# Nanobody variants against a DUF1249 domain-containing protein

Target, a DUF1249 domain-containing protein: MSAVLDSRQALLPGRFGFLMGLYAENYHRLVRLFAPQELPPGFYLSSVDDGLDVRLQVQERHPYTLELELTYNFVDAHTGQPSPSAQLRMYTDAHVAEALHCHPGRHLWQVLGPFPPAHTVLQHRLRMNGFLSRWLEYLAEQGHSKGTLERLEDHQSPDEALQEPPNEPL

Starting nanobody, numbered sequentially along the chain: ELQLVESGGGLVQAGGSLTVSCAASGFTEKYHSDGWSRQAPGKERELVAYIKVKGGPLYEDTVKGRFTISRDNAKNTLYLQMNSLKPEDTAMYYCARIDIYYPLRIYWGQGTQVTVSG

Co-folded model of the target and the binder:
């Protein structure tokens, strides 16, 4: 009797279950951090004494989903990109949130190409949503909260200034 | 046209002081953050000081206590007061502005040279 199961079979169900756990964890961390599901569309800024400003944009709302952008208001001088940055979707009925792209300034297709294998996509999603989980925890540890979040005036938002932004930052 | 123009660079002796300025023109956004970065020859550009949209400034550890960033919104001008200058502060100094509505958009000046001798 083999003491070792096929590692591919053992990993796939475990990896998917772990990803679902990250989605649920990230939802709850977002709710505790800024409660974005309670916010109207717009731009929000969170400032704490010893940290970078955090920008939150509530982009679209639907009956059971909302789309967000979360980033530091800071650009990495080396790459010219915000770091970190996340485009997020929250599913308020399922209590899950996913990072659609959370790699430094890059979309999934830029990292993996147009037709990546399914296991490569799963690995990339695990990395992105694991990073998001740590980042949300760090923001809370630095003192960001609903109480530090301010809605900015609607002087000029990306939705009002742009017709439809591209799928990538910049 | 949106422009950032640095001035005030020059040659200064070690232990001396210098203030560099950055004049911004054409910008109309109310919310922005501003910063100073520097780049020595053959090295990567590094952040030196940063003024948040709201709240106080942030400084890189090696300049904390020696450098002071400030902003005059009426003159649309950013300043960096540099005291107790060291030869390792020698670099091209760039100002930058980040629009809060377009955080991926950073505007850079062309730089002003600061050289610390002795």
């Amino acid at each position: 009797m083999s003491a070792v199961l096929d590692s591919r079979q053992a990993l796939l169900p475990g990896r998917f279950g772990f990803l679902m756990g990250l989605y649920a964890e990230n939802y709850h961390r977002l709710v505790r951090l800024f409660a974005p599901q309670e916010l109207p569309p717009g731009f929000y800024l969170s400032s704490v004494d010893d940290g970078l400003d955090v920008r939150l944009q509530v982009q679209e709302r639907h009956p059971y989903t909302l789309e967000l952008e979360l980033t530091y208001n800071f650009v990495d001088a080396h790459t010219g990109q915000p770091s970190p940055s996340a485009q997020l979707r929250m599913y308020t009925d399922a209590h899950v949130a996913e990072a659609l792209h959370c790699h430094p300034g890059r979309h999934l297709w830029q990292v993996l190409g147009p037709f990546p294998p399914a296991h490569t996509v799963l690995q990339h999603r695990l990395r992105m949503n694991g990073f998001l989980s740590r980042w949300l925890e760090y923001l809370a540890e630095q003192g960001h909260s609903k109480g530090t979040l301010e809605r900015l005036e609607d002087h000029q938002s990306p939705d009002e200034a742009l017709q439809e932004p591209p799928n990538e930052p910049l | 046209e949106l422009q950032l123009v640095e001035s005030g660079g020059g040659l200064v002796q070690a232990g001396g002081s210098l203030t560099v300025s950055c004049a911004a023109s054409g910008f109309t956004e109310k919310y922005h953050s501003d910063g100073w970065s520097r780049q020595a020859p053959g090295k990567e550009r590094e952040l030196v000081a940063y003024i948040k949209v709201k709240g106080g400034p942030l400084y890189e550890d090696t300049v904390k206590g020696r450098f002071t960033i400030s902003r005059d919104n009426a003159k649309n001008t950013l300043y960096l007061q540099m005291n107790s200058l060291k030869p390792e502060d020698t670099a091209m100094y760039y100002c930058a502005r980040i629009d809060i509505y377009y955080p991926l958009r950073i505007y850079w000046g062309q730089g002003t040279q600061v050289t610390v001798s002795g």

All structures and binding effects here were computed rather than measured.

Trial 1. Tyr102→Gly and Ile106→Val, both in CDR3, were predicted to help binding. Tyr102 had rested against target Pro158 and Leu162, whereas Gly102 hydrogen-bonded through its backbone to target Arg55. Val106 kept isoleucine's contact with target Val75. The binder shifted, and its Tyr101 lost hydrogen bonds to target Arg55 and Glu153. Glycine's flexibility may have let the loop settle against the target strand, though neither swap was tested alone. This variant became the reference.

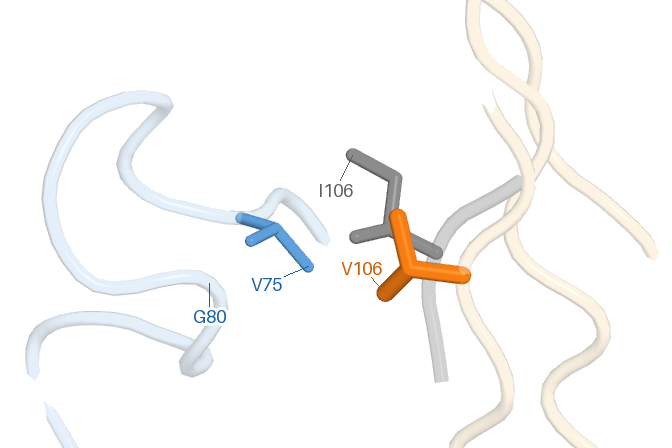
Ile106→Val near target Val75 and Gly80, with the old binder laid onto the new pose (old side chain gray, new orange, target residues blue). The close-ups each come from a single predicted structure, whose polar contacts are dashed; the text goes by what most predictions agree on, which may be fewer bonds.

Trial 2. With Leu58→Thr in CDR2 and Ile98→Val in CDR3, the modelled grip was about the same. Thr58 gave up leucine's contacts with target Asp50 and Leu52, and the shorter Val98 kept target Phe74 but lost Val75. Binder Ser33 and Ala96 moved against that phenylalanine, perhaps compensating. The reference stayed.

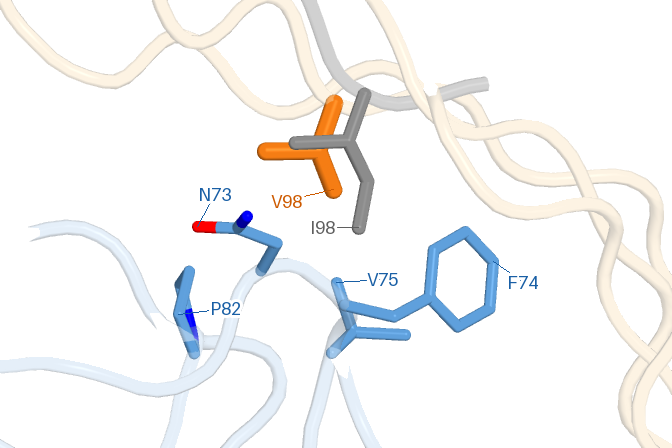
Ile98→Val beside target Asn73, Phe74, Val75 and Pro82.

Trial 3. When the binder carried Lys52→Tyr and Lys54→Leu in CDR2, its predicted affinity fell sharply. Lys52 had hydrogen-bonded to the backbone of target Val48 and Gly51 while lying against Asp53, and Lys54 had formed a salt bridge with target Glu150. The variant could not be placed reliably, but removing positive charges facing this acidic surface was a plausible cause. Both swaps were dropped.

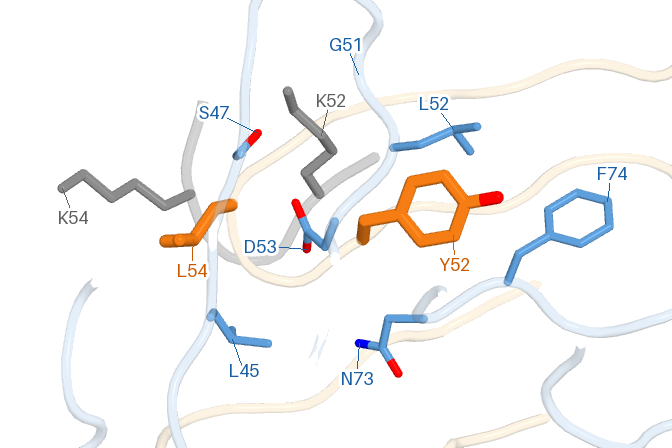
Lys52→Tyr and Lys54→Leu near target Leu45, Gly51 and Asp53.

Trial 4. Ile98→Arg and Gly102→Ser in CDR3 pushed computed binding downward. Arg98 still met target Phe74 and Val75 and added a hydrogen bond to the Phe74 backbone, but Ser102 lost glycine's bond to target Arg55. Either that loss or a charge on a hydrophobic patch could have been responsible. The reference was unchanged.

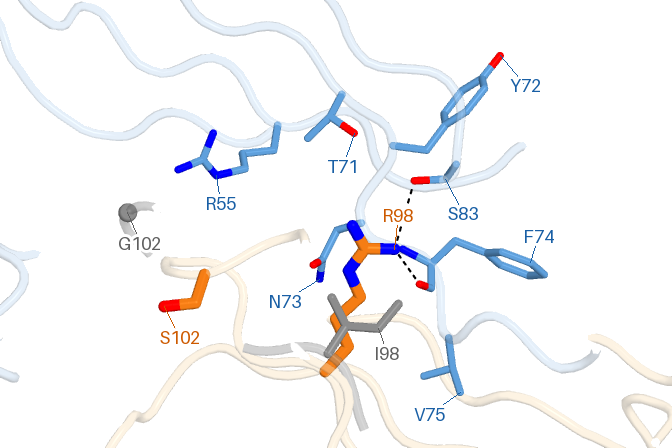
Ile98→Arg and Gly102→Ser with target Arg55, Phe74 and Val75.

Trial 5. Tyr50→Met in CDR2 and Tyr101→Asn in CDR3 were predicted to make a looser binder than the reference. Tyr50 had covered target Leu52, Asn73 and Phe74 and hydrogen-bonded to the Asn73 backbone; methionine only grazed Leu52 and Asn73. Asn101 bonded to the backbone of target Glu153 but gave up tyrosine's packing against Phe43 and Leu152 through Asp154. Broad rings seemed to suit these surfaces better, and both tyrosines stayed.

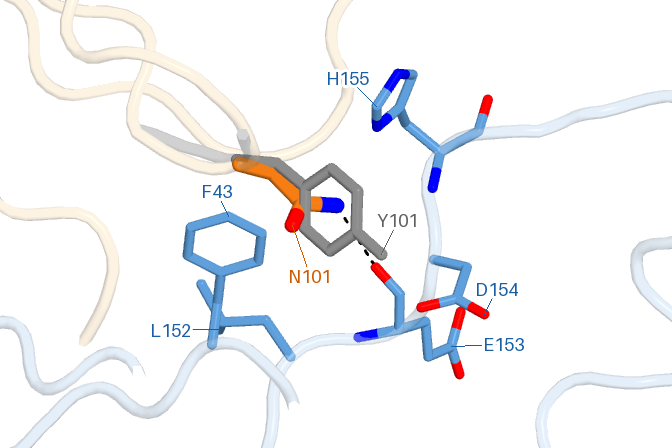
Tyr101→Asn beside target Phe43 and Leu152 through His155.

Trial 6. Next came Ile98→Ala and Gly102→Trp, which hurt modelled binding. The small Ala98 reached target Phe74 but no longer Val75. Trp102 leaned on target Glu69, without the backbone bond to Arg55. The new ring contact apparently did not repay the losses, and neither swap was kept.

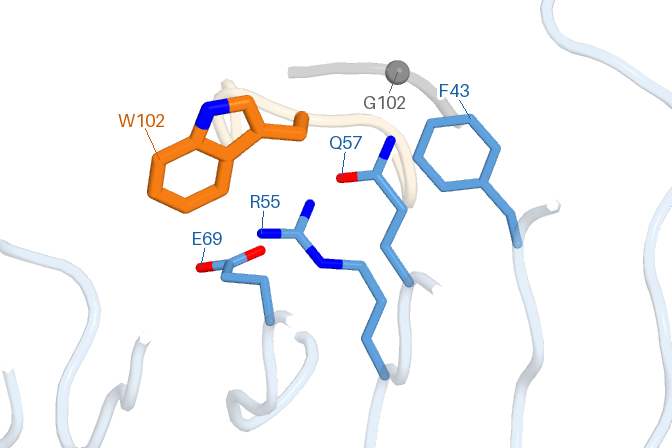
Gly102→Trp among target Phe43, Arg55, Gln57 and Glu69.

Trial 7. With Lys30→Asn in CDR1 and Gly102→Trp in CDR3, the predicted grip was far worse. In the reference, Lys30 lay against target His155 and Gly102 bonded to target Arg55. No trustworthy structure emerged for the variant. Tryptophan had yielded one in trial 6, so losing the lysine may have added to the damage. The pair was discarded.

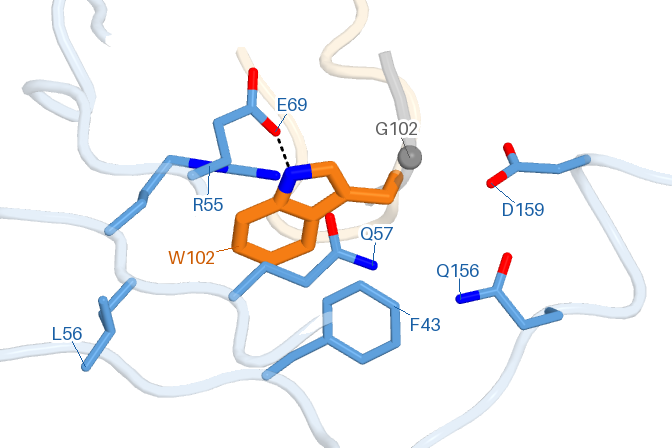
Gly102→Trp near target Arg55, Glu69, Gln156 and Asp159.

Trial 8. Once the binder carried Tyr50→Arg and Tyr101→Pro, its computed affinity fell. Arg50 preserved the hydrogen bond to the target Asn73 backbone but not the ring's packing. Pro101 still touched target Phe43 and Leu152, yet fell short of Glu153 and Asp154. Each replacement seemed to do only part of a tyrosine's job, and the reference stood.

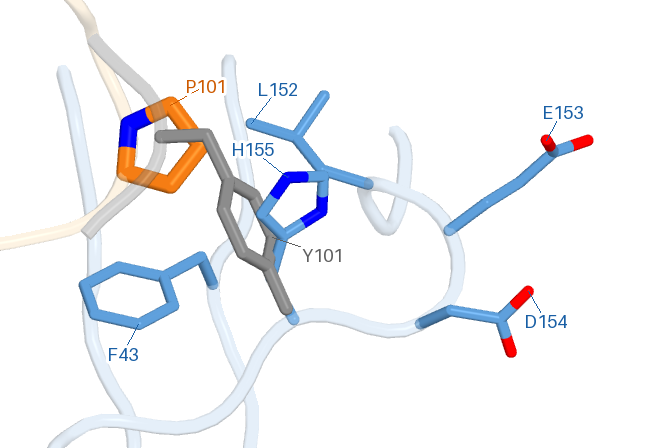
Tyr101→Pro beside target Phe43 and Leu152 through His155.

Trial 9. Tyr50→Phe in CDR2 and Pro103→Tyr in CDR3 gave a much looser binder in the prediction. Its position on the target was too uncertain to read contacts from. Phenylalanine lacks the hydroxyl that presumably bonded to target Asn73, while Pro103, which only brushed target Arg55, may have held the loop in shape. These effects could not be separated, and both swaps were dropped.

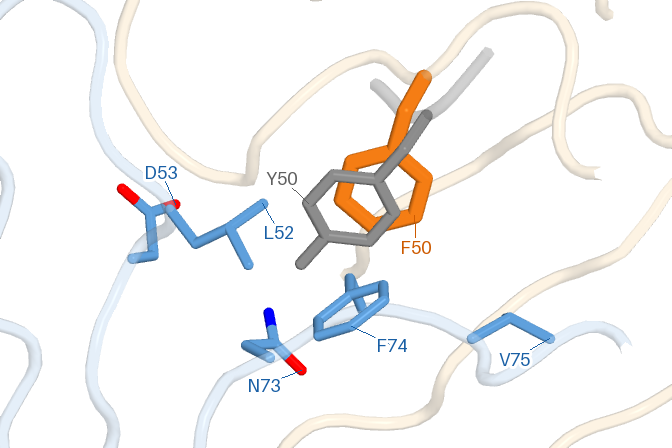
Tyr50→Phe near target Leu52, Asn73 and Phe74.

Trial 10. Glu29→Tyr in CDR1 and Ile98→Leu in CDR3 helped predicted binding. Glu29 had no stable partner, and Tyr29 merely grazed target Pro166. Leu98 kept target Phe74 and Val75 and also reached Asn73 and Pro82 as the binder shifted. Leucine branches farther from the backbone than isoleucine and may have fitted this patch better, although its share of the gain was not isolated. This variant became the reference.

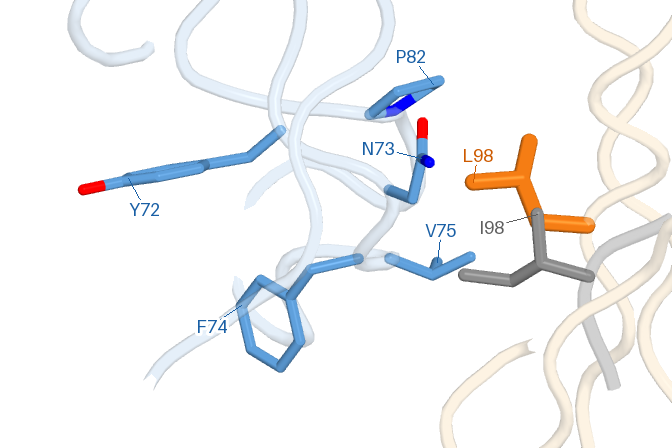
Ile98→Leu beside target Asn73, Phe74, Val75 and Pro82.

Trial 11. Thr28→Ala in CDR1 and Gly102→Ile in CDR3 moved modelled binding downward. Binder position 28 traded a faint contact with target Leu162 for faint ones with Gln156 and Ala161. Ile102 found no lasting partner and lost the bond to target Arg55, as serine and tryptophan had. This suggested that the bond needed a backbone shape easiest for glycine. The reference stayed.

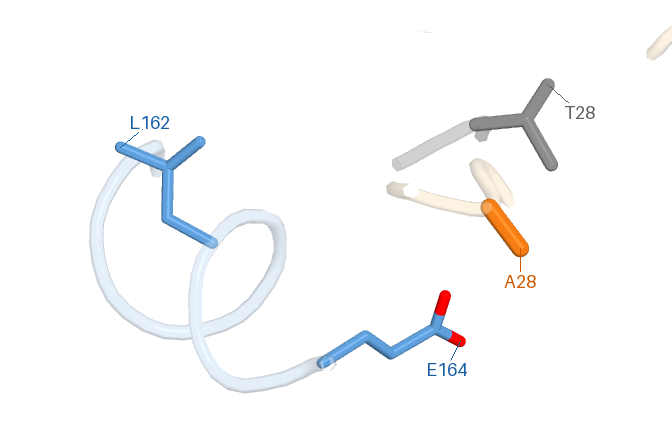
Thr28→Ala near target Leu162 and Glu164.

Trial 12. With Tyr50→Val in CDR2 and Arg105→Leu in CDR3, the binder was expected to grip less well. Val50 retained only target Phe74, losing Leu52 and both the packing and the hydrogen bond at Asn73. Neither residue at binder position 105 engaged the target consistently, so the missing tyrosine was the more visible explanation. Neither swap was kept.

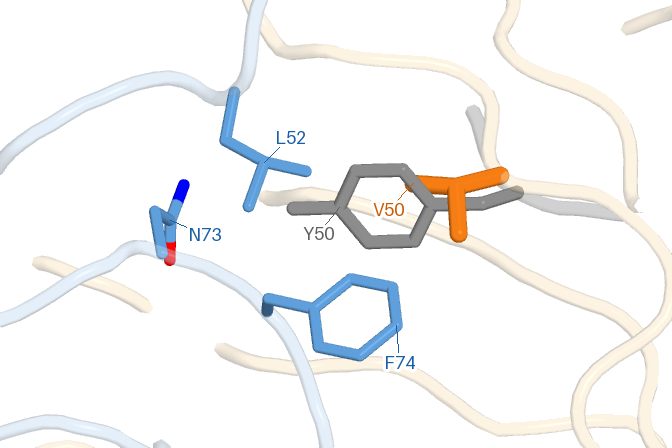
Tyr50→Val beside target Leu52, Asn73 and Phe74.

Trial 13. When the binder carried Phe27→Tyr in CDR1 and Arg105→Val in CDR3, its predicted affinity dropped steeply. Phe27 had only skimmed target Gln163, Arg105 had no regular partner, and the variant gave no dependable complex. The contacts did not explain this result. The reference was retained.

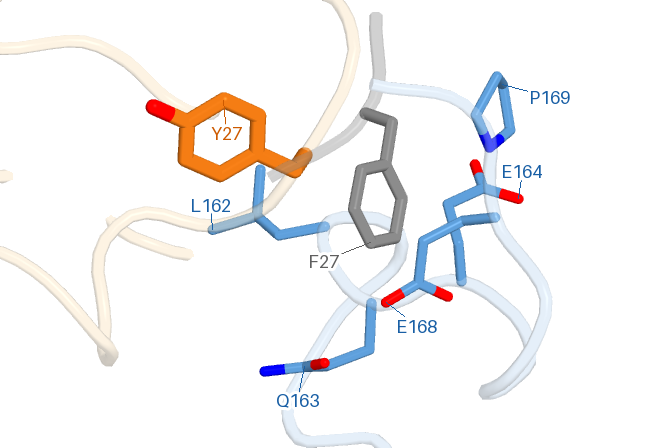
Phe27→Tyr near target Leu162, Gln163 and Glu164, with the variant laid onto the earlier design's pose.

Trial 14. Lys52→Tyr in CDR2 and Tyr101→Val in CDR3 lowered computed binding. Tyr52 spread over target Leu52, Asp53, Asn73 and Phe74 but lacked lysine's bonds to the Val48 and Gly51 backbone. Binder Tyr50 also lost its bond to target Asn73, and Val101 kept only target Phe43 and Leu152. The added packing apparently could not offset these losses, and the pair was dropped.

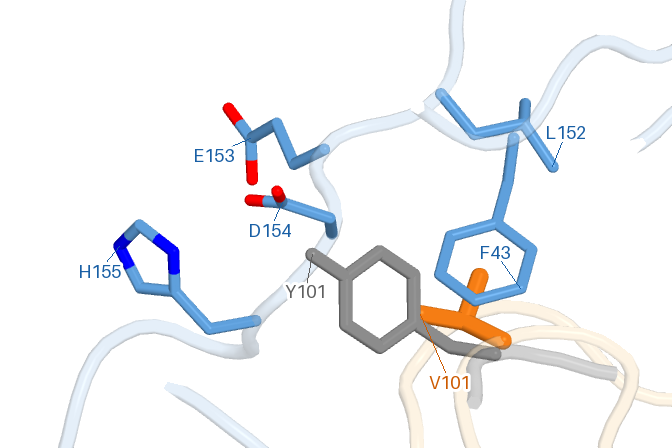
Tyr101→Val beside target Phe43 and Leu152 through His155.

Trial 15. Phe27→Tyr and Lys52→Tyr were predicted to loosen the binder relative to the reference. Tyr27 settled against target Pro158. Tyr52 again exchanged lysine's hydrogen bonds for packing, and binder Tyr50 again lost its bond to target Asn73. The repetition suggested that a ring at position 52 disturbed CDR2's polar contacts. The reference stood.

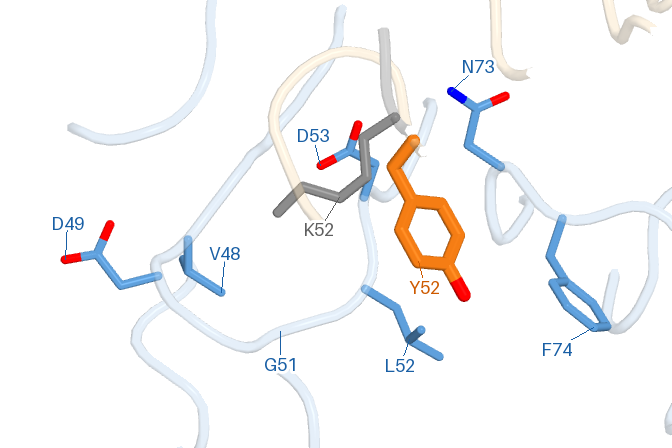
Lys52→Tyr among target Val48, Gly51, Asp53 and Asn73.

Trial 16. Phe27→Val in CDR1 and Pro57→Thr in CDR2 helped modelled binding. Val27 lost phenylalanine's light touch on target Gln163, and binder position 57 held no persistent contact before or after. The binder shifted, and its Lys54 left target Leu45. These contacts did not account for the gain, though altered loop shape might have. Both swaps were carried forward.

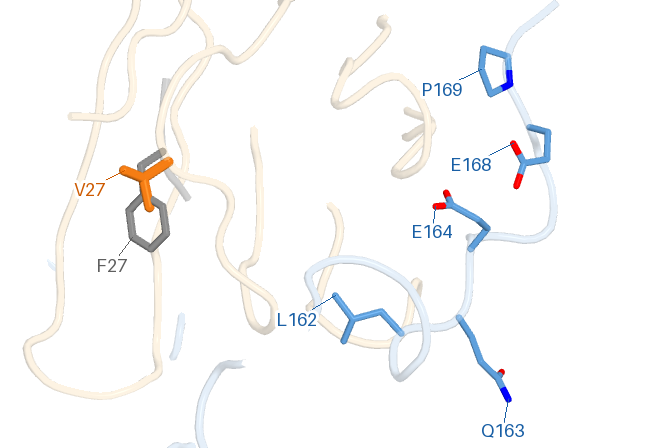
Phe27→Val near target Leu162, Gln163 and Glu164.

The best design came from trial 16 and combined Phe27→Val, Glu29→Tyr, Pro57→Thr, Ile98→Leu, Tyr102→Gly and Ile106→Val. It was predicted to bind far better than the start, with moderate confidence in its interface.

Final sequence: ELQLVESGGGLVQAGGSLTVSCAASGVTYKYHSDGWSRQAPGKERELVAYIKVKGGTLYEDTVKGRFTISRDNAKNTLYLQMNSLKPEDTAMYYCARLDIYGPLRVYWGQGTQVTVSG

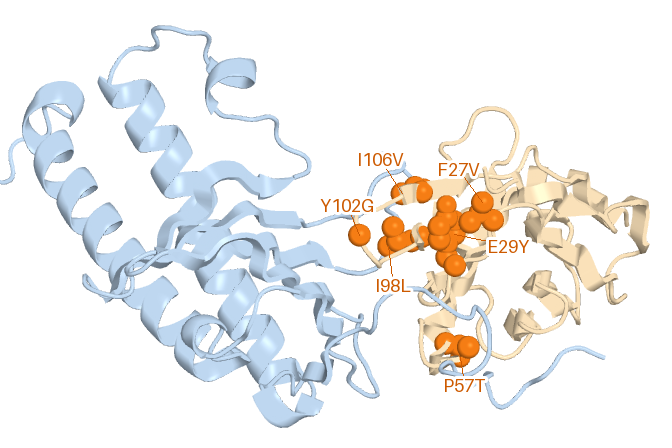
The final complex, with the target pale blue, the binder pale orange and side chains that differ from the start as orange spheres.

Because swaps came in pairs, preferences at single positions remained inferences. In CDR3, the predictions favored leucine at 98 against target Asn73, Val75 and Pro82, with hydrophobic binder Leu104, Val106 and Trp108 around the same patch. They favored tyrosine at 101 across target Phe43 and Leu152 through Asp154, and glycine at 102, whose backbone joined that of binder Ile100 in bonding to target Arg55.

In CDR2, they favored Tyr50, offering both ring and hydroxyl to target Asn73 and Phe74, and lysines at 52 and 54, facing the target's Val48–Asp53 loop and Glu150. Elsewhere, binder Lys30 paired with target Glu153, and framework Glu44 and Leu47 met target His78 and Phe74. The predictions argued against replacing the tyrosines at 50 and 101, removing those lysines, adding a side chain at 102, or making 98 tiny or charged. Variants that replaced binder Pro103 or Arg105 also fared poorly, so sparse contact did not mark a position as free to change.